# Recognition of a 2Fe-2S ferredoxin by a minibinder

The target was a 2Fe-2S ferredoxin from Neisseriaceae.

Target sequence: MSYFQRHLFICTNARRDPCKQSCNDNGEADAAVDFIKGNAKKMDLIGPGKLRISSTSCLGRCESGPVMVIYPEARWYTYVDEEDLQEILEQDLAGGKAVNRLLVDQPENG

Starting binder sequence: GSERERLRRKIEELRDIYRNMRADGMSGEDVLDMLTYVVSLYDEEVARRVREAARRDPERAFEIALEFANRL

The two are predicted to dock like this:
């Protein structure tokens, strides 16, 4: 039985089918998982009582994708590049502060 | 939103994520662990019930958590 204070779920659904349900059309999500896991490990964020990072299939929001979500806060993010990922990592995963510009649930990411 | 509404929405989101993962053949164990942790921020005894239910009947674990949230 493991417990983590925060859990990042990253959608890695890699379908290029007619359903348009892919967060990983060009390998972006696989690259995002590698980037975040590697840097989170370097920052000593990973482990019991800290952060766990899981790649998943569809999170149900791939049309807004690529998407990821952090719990227990229930903060949903989208991202485009490593600058976005680094900001999420530093501000939210490490610092606990939402990166408002990348939030999915608000029409304004401000 | 009230604390009740916010907790209820989080539990419902986790349940949706769990069901999507199960439909794709994944165990969803990580989601059940987070459900238990979220509930534990409010009530450790209810969280223990959620954790025990999750071992045998994951859908029951979500039912227990939602019943708790609705009674806040």
């Amino acid at each position: 039985m493991s417990y983590f204070q925060r859990h990042l779920f990253i959608c890695t659904n890699a379908r290029r089918d007619p359903c348009k349900q892919s967060c990983n059309d060009n390998g972006e999500a696989d690259a995002a998982v590698d980037f975040i896991k590697g840097n989170a490990k370097k920052m000593d964020l990973i482990g019991p009582g800290k952060l766990r990072i899981s790649s998943t299939s569809c999170l149900g929001r791939c049309e807004s994708g690529p998407v990821m979500v952090i719990y227990p806060e229930a903060r949903w993010y989208t991202y485009v590049d490593e600058e976005d990922l680094q900001e999420i990592l530093e501000q939210d995963l490490a610092g606990g502060k939402a990166v408002n510009r990348l939030l999915v649930d608000q029409p304004e990411n401000g | 939103g009230s604390e009740r509404e916010r907790l209820r929405r989080k539990i419902e989101e986790l349940r949706d994520i769990y069901r999507n993962m199960r439909a794709d053949g994944m165990s969803g164990e990580d989601v059940l662990d987070m459900l238990t942790y979220v509930v534990s921020l409010y009530d450790e005894e209810v969280a223990r019930r959620v954790r025990e239910a999750a071992r045998r009947d994951p859908e029951r674990a979500f039912e227990i958590a939602l019943e708790f949230a609705n009674r806040l």

All structures and outcomes here were computed rather than measured, and real binding may differ.

## Helix 2 and the end of helix 1

The first variant combined the binder mutations p.Asp33Glu and p.Arg55Leu and was predicted to be tolerated, without benefit. The longer acid only grazed target Ser2 and Phe4, while position 55 made no lasting contact before or after. The starting binder remained the working design.

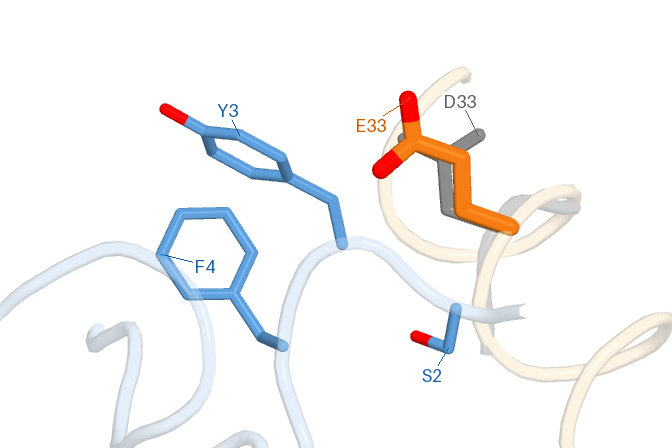
Mutation p.Asp33Glu beside target Ser2, Tyr3 and Phe4, with the old side chain gray, the new one orange and target residues blue. Only one of the repeated predictions is pictured each time, with dashes for its possible hydrogen bonds; the description keeps to bonds found in a majority of the models.

Pairing p.Asn20Leu with p.Met34Phe was predicted to be severely damaging. Asn20 had brushed the target's Ser57–Gly60 loop, and Met34 had rested against target His7, Tyr71 and Pro72. The variant could not be placed reliably; a rigid ring may have crowded position 34, but neither mutation was tested alone.

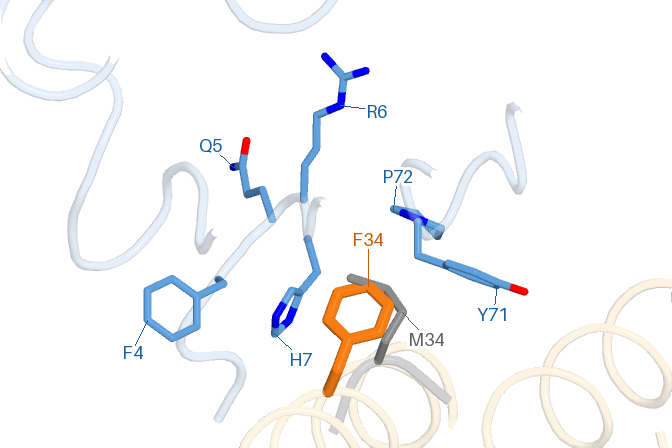
Mutation p.Met34Phe with target His7, Tyr71 and Pro72.

Together, p.Asn20Arg and p.Asp30Glu were predicted to be advantageous, and both entered the working design. Arg20 lay against target Leu59 and Gly60, which asparagine had only skimmed. Glu30 retained contact with target His7 and the hydrogen bond to Ser54, losing a salt bridge to Arg52 but reaching Phe9. Greater reach at either position may have helped.

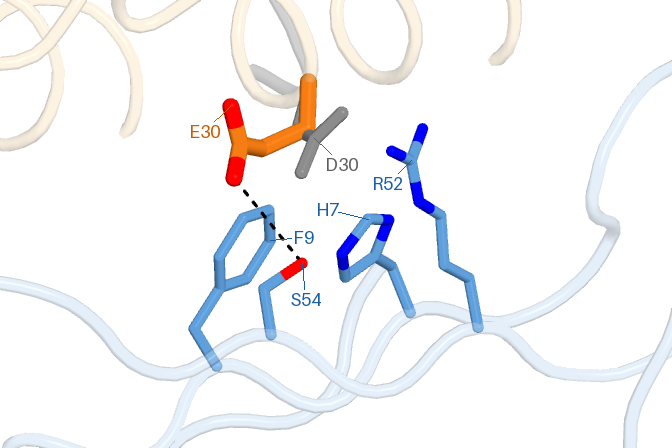
Mutation p.Asp30Glu among target His7, Phe9, Arg52 and Ser54.

The variant carrying p.Leu14Trp and p.Met21Ser was predicted to be highly damaging. Leu14 had contacted target Tyr71, and Met21 target Thr56, but no dependable arrangement now emerged. Excess bulk at one site or lost nonpolar surface at the other could have been responsible.

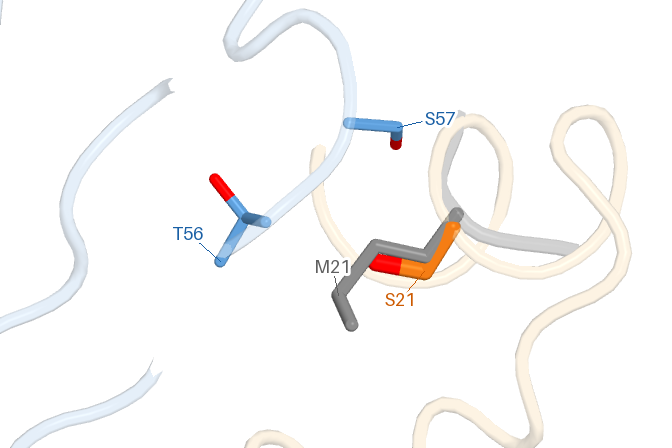
Mutation p.Met21Ser, overlaid on the earlier design's pose, near target Thr56 and Ser57.

On its own, p.Tyr37Thr was predicted to be tolerated and was not retained. Tyrosine's packing against target Gln5 and Pro72 gave way to a hydrogen bond with target Ser2, apparently an even exchange.

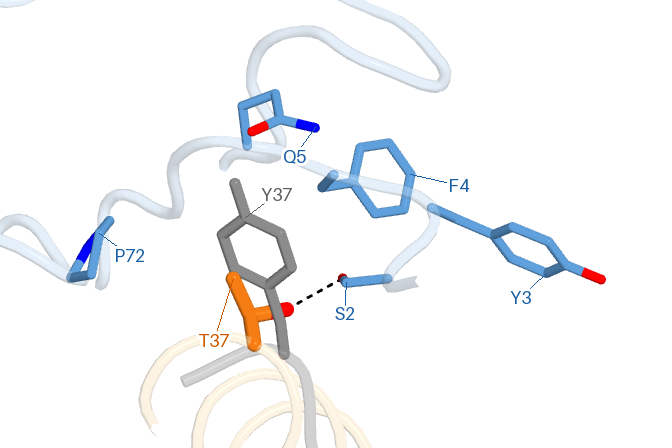
Mutation p.Tyr37Thr with target Ser2, Gln5 and Pro72.

A damaging effect was predicted for p.Arg20His. The shorter histidine met target Cys58 instead of Leu59 and Gly60. Binder Asp24 gained a hydrogen bond to target Ser57, while Glu30 lost its bond to target Ser54. Arginine's long, flexible chain probably suited this loop better.

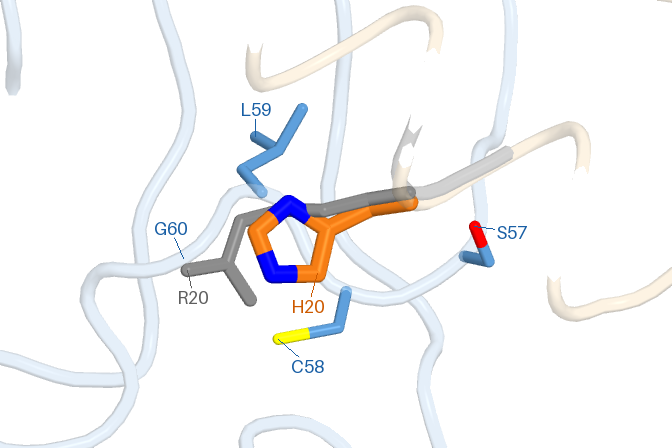
Mutation p.Arg20His beside target Cys58, Leu59 and Gly60.

Combining p.Met21Ala and p.Tyr37Phe was predicted to be damaging. Ala21 gave up methionine's contact with target Thr56 and scarcely reached Ser57, whereas Phe37 kept target Gln5 and Pro72 and added Phe4. The lost methionine packing was a plausible, though unisolated, cause.

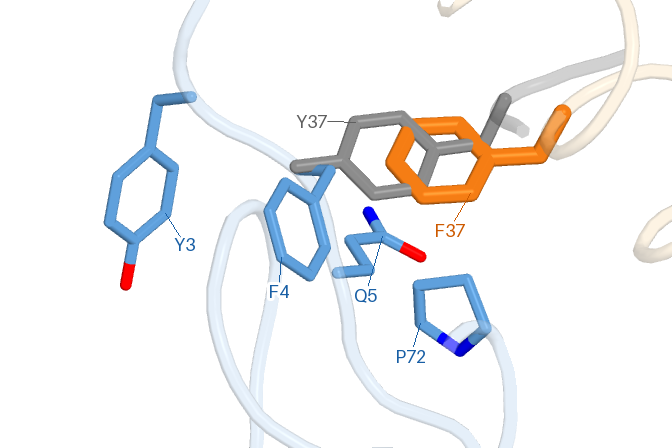
Mutation p.Tyr37Phe with target Phe4, Gln5 and Pro72.

## The target's strands and neighbouring loops

The mutation p.Met34Ala was predicted to be advantageous and joined the working design. Alanine kept target His7 and traded Arg6, Tyr71 and Pro72 for Phe9. Binder Met21 gained a backbone hydrogen bond to target Ser57, and Glu30 shifted from target His7 to Arg52, losing its Ser54 hydrogen bond. A small side chain may have let helix 2 settle better against the strands.

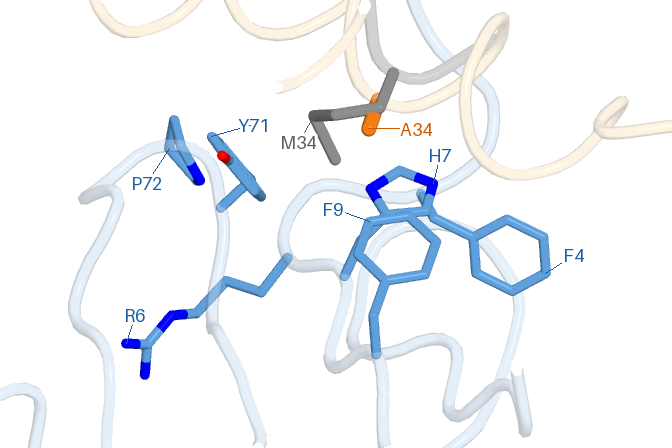
Mutation p.Met34Ala among target His7, Phe9, Tyr71 and Pro72.

For p.Glu13Gln, the predicted effect was severely damaging. Glutamate had hydrogen-bonded to target Tyr71 and Trp76; glutamine still lay against Trp76 but bonded only to Tyr71. A carboxylate accepts hydrogen bonds at both oxygens, so replacing one with an amide donor probably spoiled the match to the hydroxyl and indole NH.

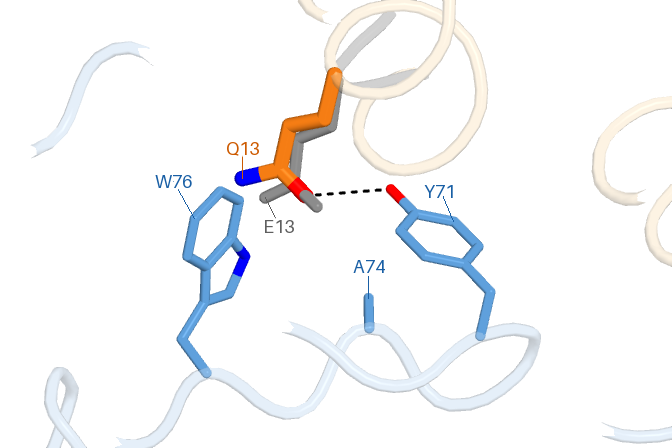
Mutation p.Glu13Gln facing target Tyr71, Ala74 and Trp76.

The p.Ala34Ser variant was predicted to be damaging. Serine kept target Phe9 but lost His7, and binder Glu30 lost contact with Phe9. A hydroxyl, which is costly to bury without a partner, may have suited this aromatic patch poorly.

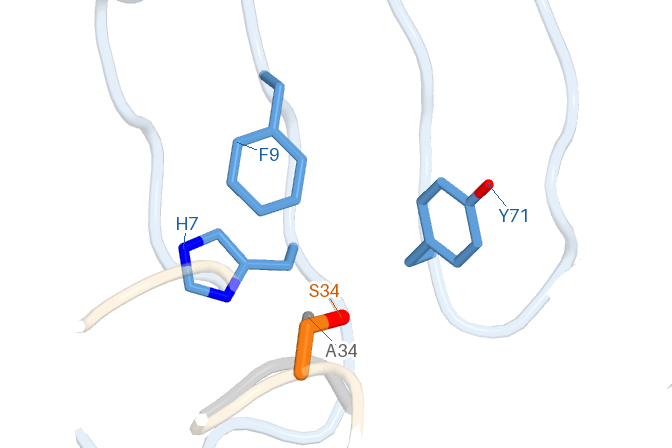
Mutation p.Ala34Ser with target His7, Phe9 and Tyr71.

Jointly, p.Lys10Leu and p.Arg20Glu were predicted to be strongly damaging, and no credible complex was obtained. Leucine could not supply lysine's hydrogen bond to the backbone of target Pro72, while glutamate shortened the side chain and reversed the charge beside target Leu59 and Gly60. Either change could have mattered.

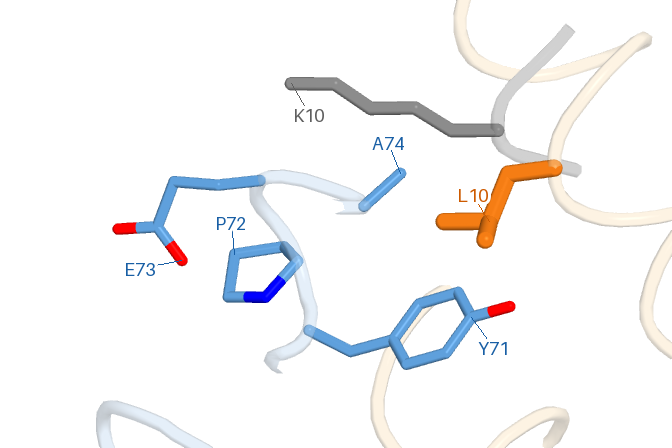
Mutation p.Lys10Leu near target Pro72, Glu73 and Ala74.

The pair p.Glu13Met and p.Asp33Phe was predicted to be highly damaging. Met13 lost the hydrogen bonds to target Tyr71 and Trp76. Phe33 only grazed target His7 and removed the salt bridge that Asp33 had by then formed with target Arg52. New contacts elsewhere, including a bridge from binder Glu30 to that arginine, evidently did not compensate.

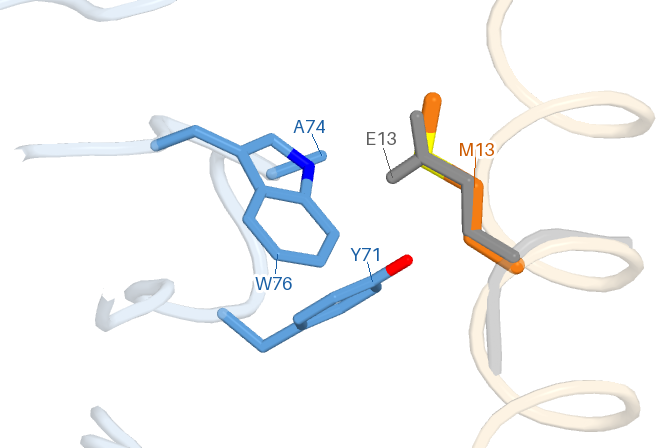
Mutation p.Glu13Met facing target Tyr71, Ala74 and Trp76.

Introducing p.Ala34Thr with p.Tyr37Phe was predicted to be damaging. Thr34 kept target Phe9, hydrogen-bonded to His7 and reached Tyr71, while Phe37 added target Tyr3. However, binder Glu30 lost its packing against target Phe9 and Ser54. The branched threonine may have disturbed the seating of the helix, although its effect was not isolated.

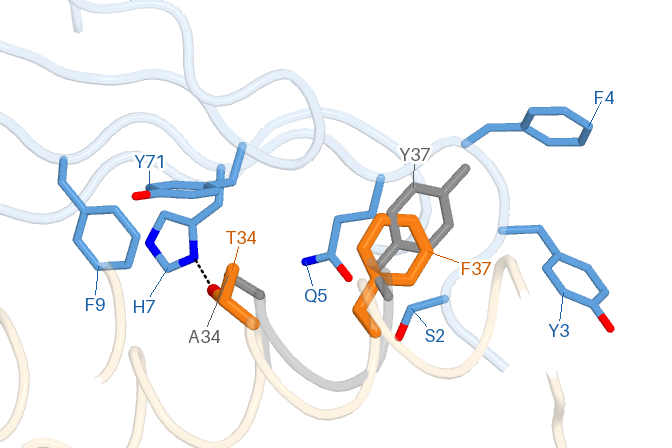
Mutations p.Ala34Thr and p.Tyr37Phe with target Tyr3, His7, Phe9 and Tyr71.

With p.Glu13Leu and p.Glu44Phe, the predicted result was severely damaging, and the binder's placement became uncertain. Glu44 had merely brushed target Met1, so leucine's inability to replace the Glu13 hydrogen bonds seemed the likelier cause.

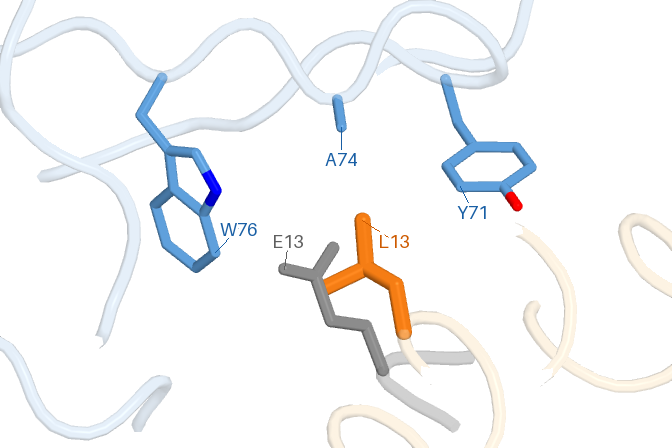
Mutation p.Glu13Leu facing target Tyr71, Ala74 and Trp76.

## The target's N-terminal segment and Ser57 loop

The combination of p.Tyr37Thr and p.Arg51Ile was predicted to be advantageous and was carried forward. Thr37 kept target Gln5 and Pro72 and hydrogen-bonded to His7 and the Phe4 backbone, while binder Val38 gained target Tyr71. Ile51 shed arginine's faint contacts with the target's N-terminus. Because p.Tyr37Thr had earlier been neutral, the gain may have reflected Ile51, the room left by Ala34, or both.

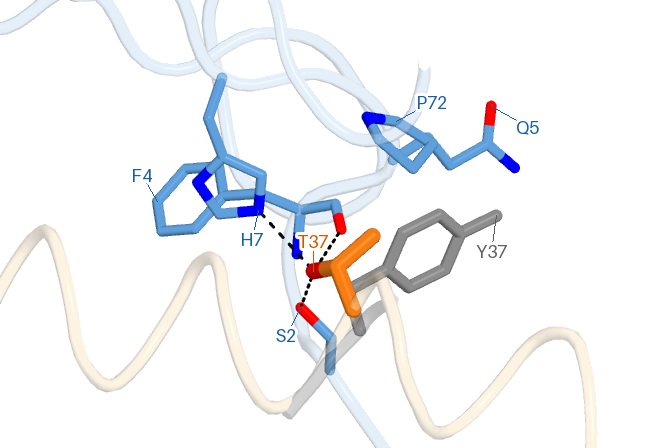
Mutation p.Tyr37Thr among target Phe4, Gln5, His7 and Pro72.

Adding p.Asp24His and p.Thr36Tyr was predicted to be advantageous, and the working design took both. His24 stayed against target Ser57 but lacked aspartate's salt bridge to target Arg16. Tyr36 reached target Tyr3 from a position that had made no stable contact, and this aromatic packing may have supplied the gain.

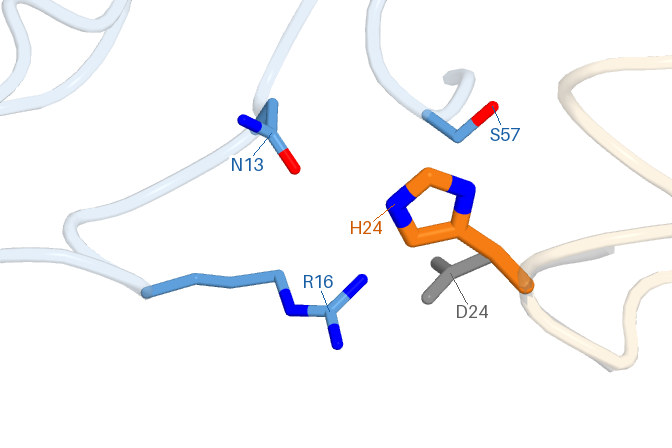
Mutation p.Asp24His near target Asn13, Arg16 and Ser57.

The variant bearing p.Arg20Pro and p.Ala34Ser was predicted to be strongly damaging and could not be positioned with confidence. Proline removed the side chain that had covered target Leu59 and Gly60 and probably distorted helix 1. Serine had already been unfavorable beside target His7 and Phe9.

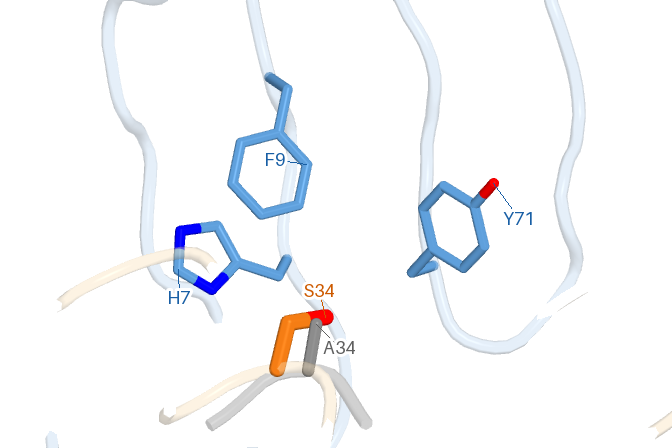
Mutation p.Ala34Ser beside target His7, Phe9 and Tyr71.

The mutations p.Gly1Met and p.His24Glu were predicted to be tolerated, leaving the working design unchanged. Binder position 1 formed no persistent contact either way. Glu24 kept target Ser57 and restored the salt bridge to target Arg16, which suggested that this bridge contributed little.

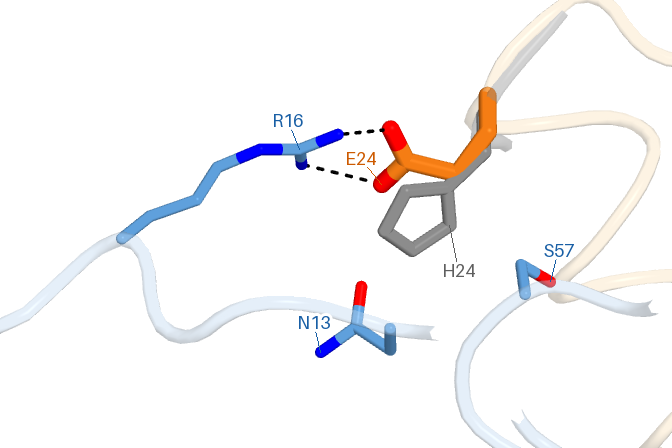
Mutation p.His24Glu near target Asn13, Arg16 and Ser57.

## The interface as a whole

The best design carried p.Asn20Arg, p.Asp24His, p.Asp30Glu, p.Met34Ala, p.Thr36Tyr, p.Tyr37Thr and p.Arg51Ile. Together these were predicted to be highly advantageous over the start, and the interface was modelled with confidence.

Final binder sequence: GSERERLRRKIEELRDIYRRMRAHGMSGEEVLDALYTVVSLYDEEVARRVIEAARRDPERAFEIALEFANRL

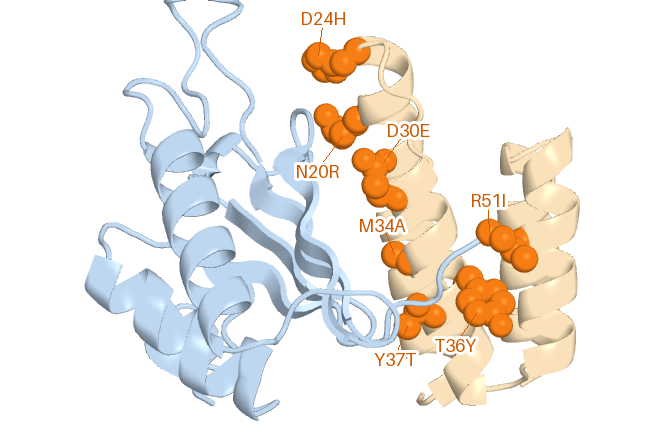
The final complex, with the target pale blue, the binder pale orange and side chains that differ from the start as orange spheres.

On binder helix 1, the predictions most clearly favored Glu13, accepting hydrogen bonds from target Tyr71 and Trp76. They also favored a long Arg20 over target Leu59 and Gly60. Lys10 bonded to the target's Pro72 backbone, and nonpolar Leu14, Ile17 and Met21 covered target Tyr71, Leu59 and Thr56, although these positions were never tested singly.

On helix 2, the predictions favored a small, nonpolar Ala34 against target His7 and Phe9, with the acids Glu30 and Asp33 near target Arg52. Paired mutations supported a hydrogen-bonding Thr37 and an aromatic Tyr36 along the target's N-terminal segment. Binder position 24 accepted histidine or glutamate, and mutations at positions 1 and 55, outside the interface, brought no evident gain.

The changes to avoid, by these predictions, were replacing Glu13, even with glutamine, exchanging Arg20 for a shorter residue, and placing anything larger or more polar than alanine at position 34. Shortening Met21 was also suspect, though it was seen only alongside other mutations.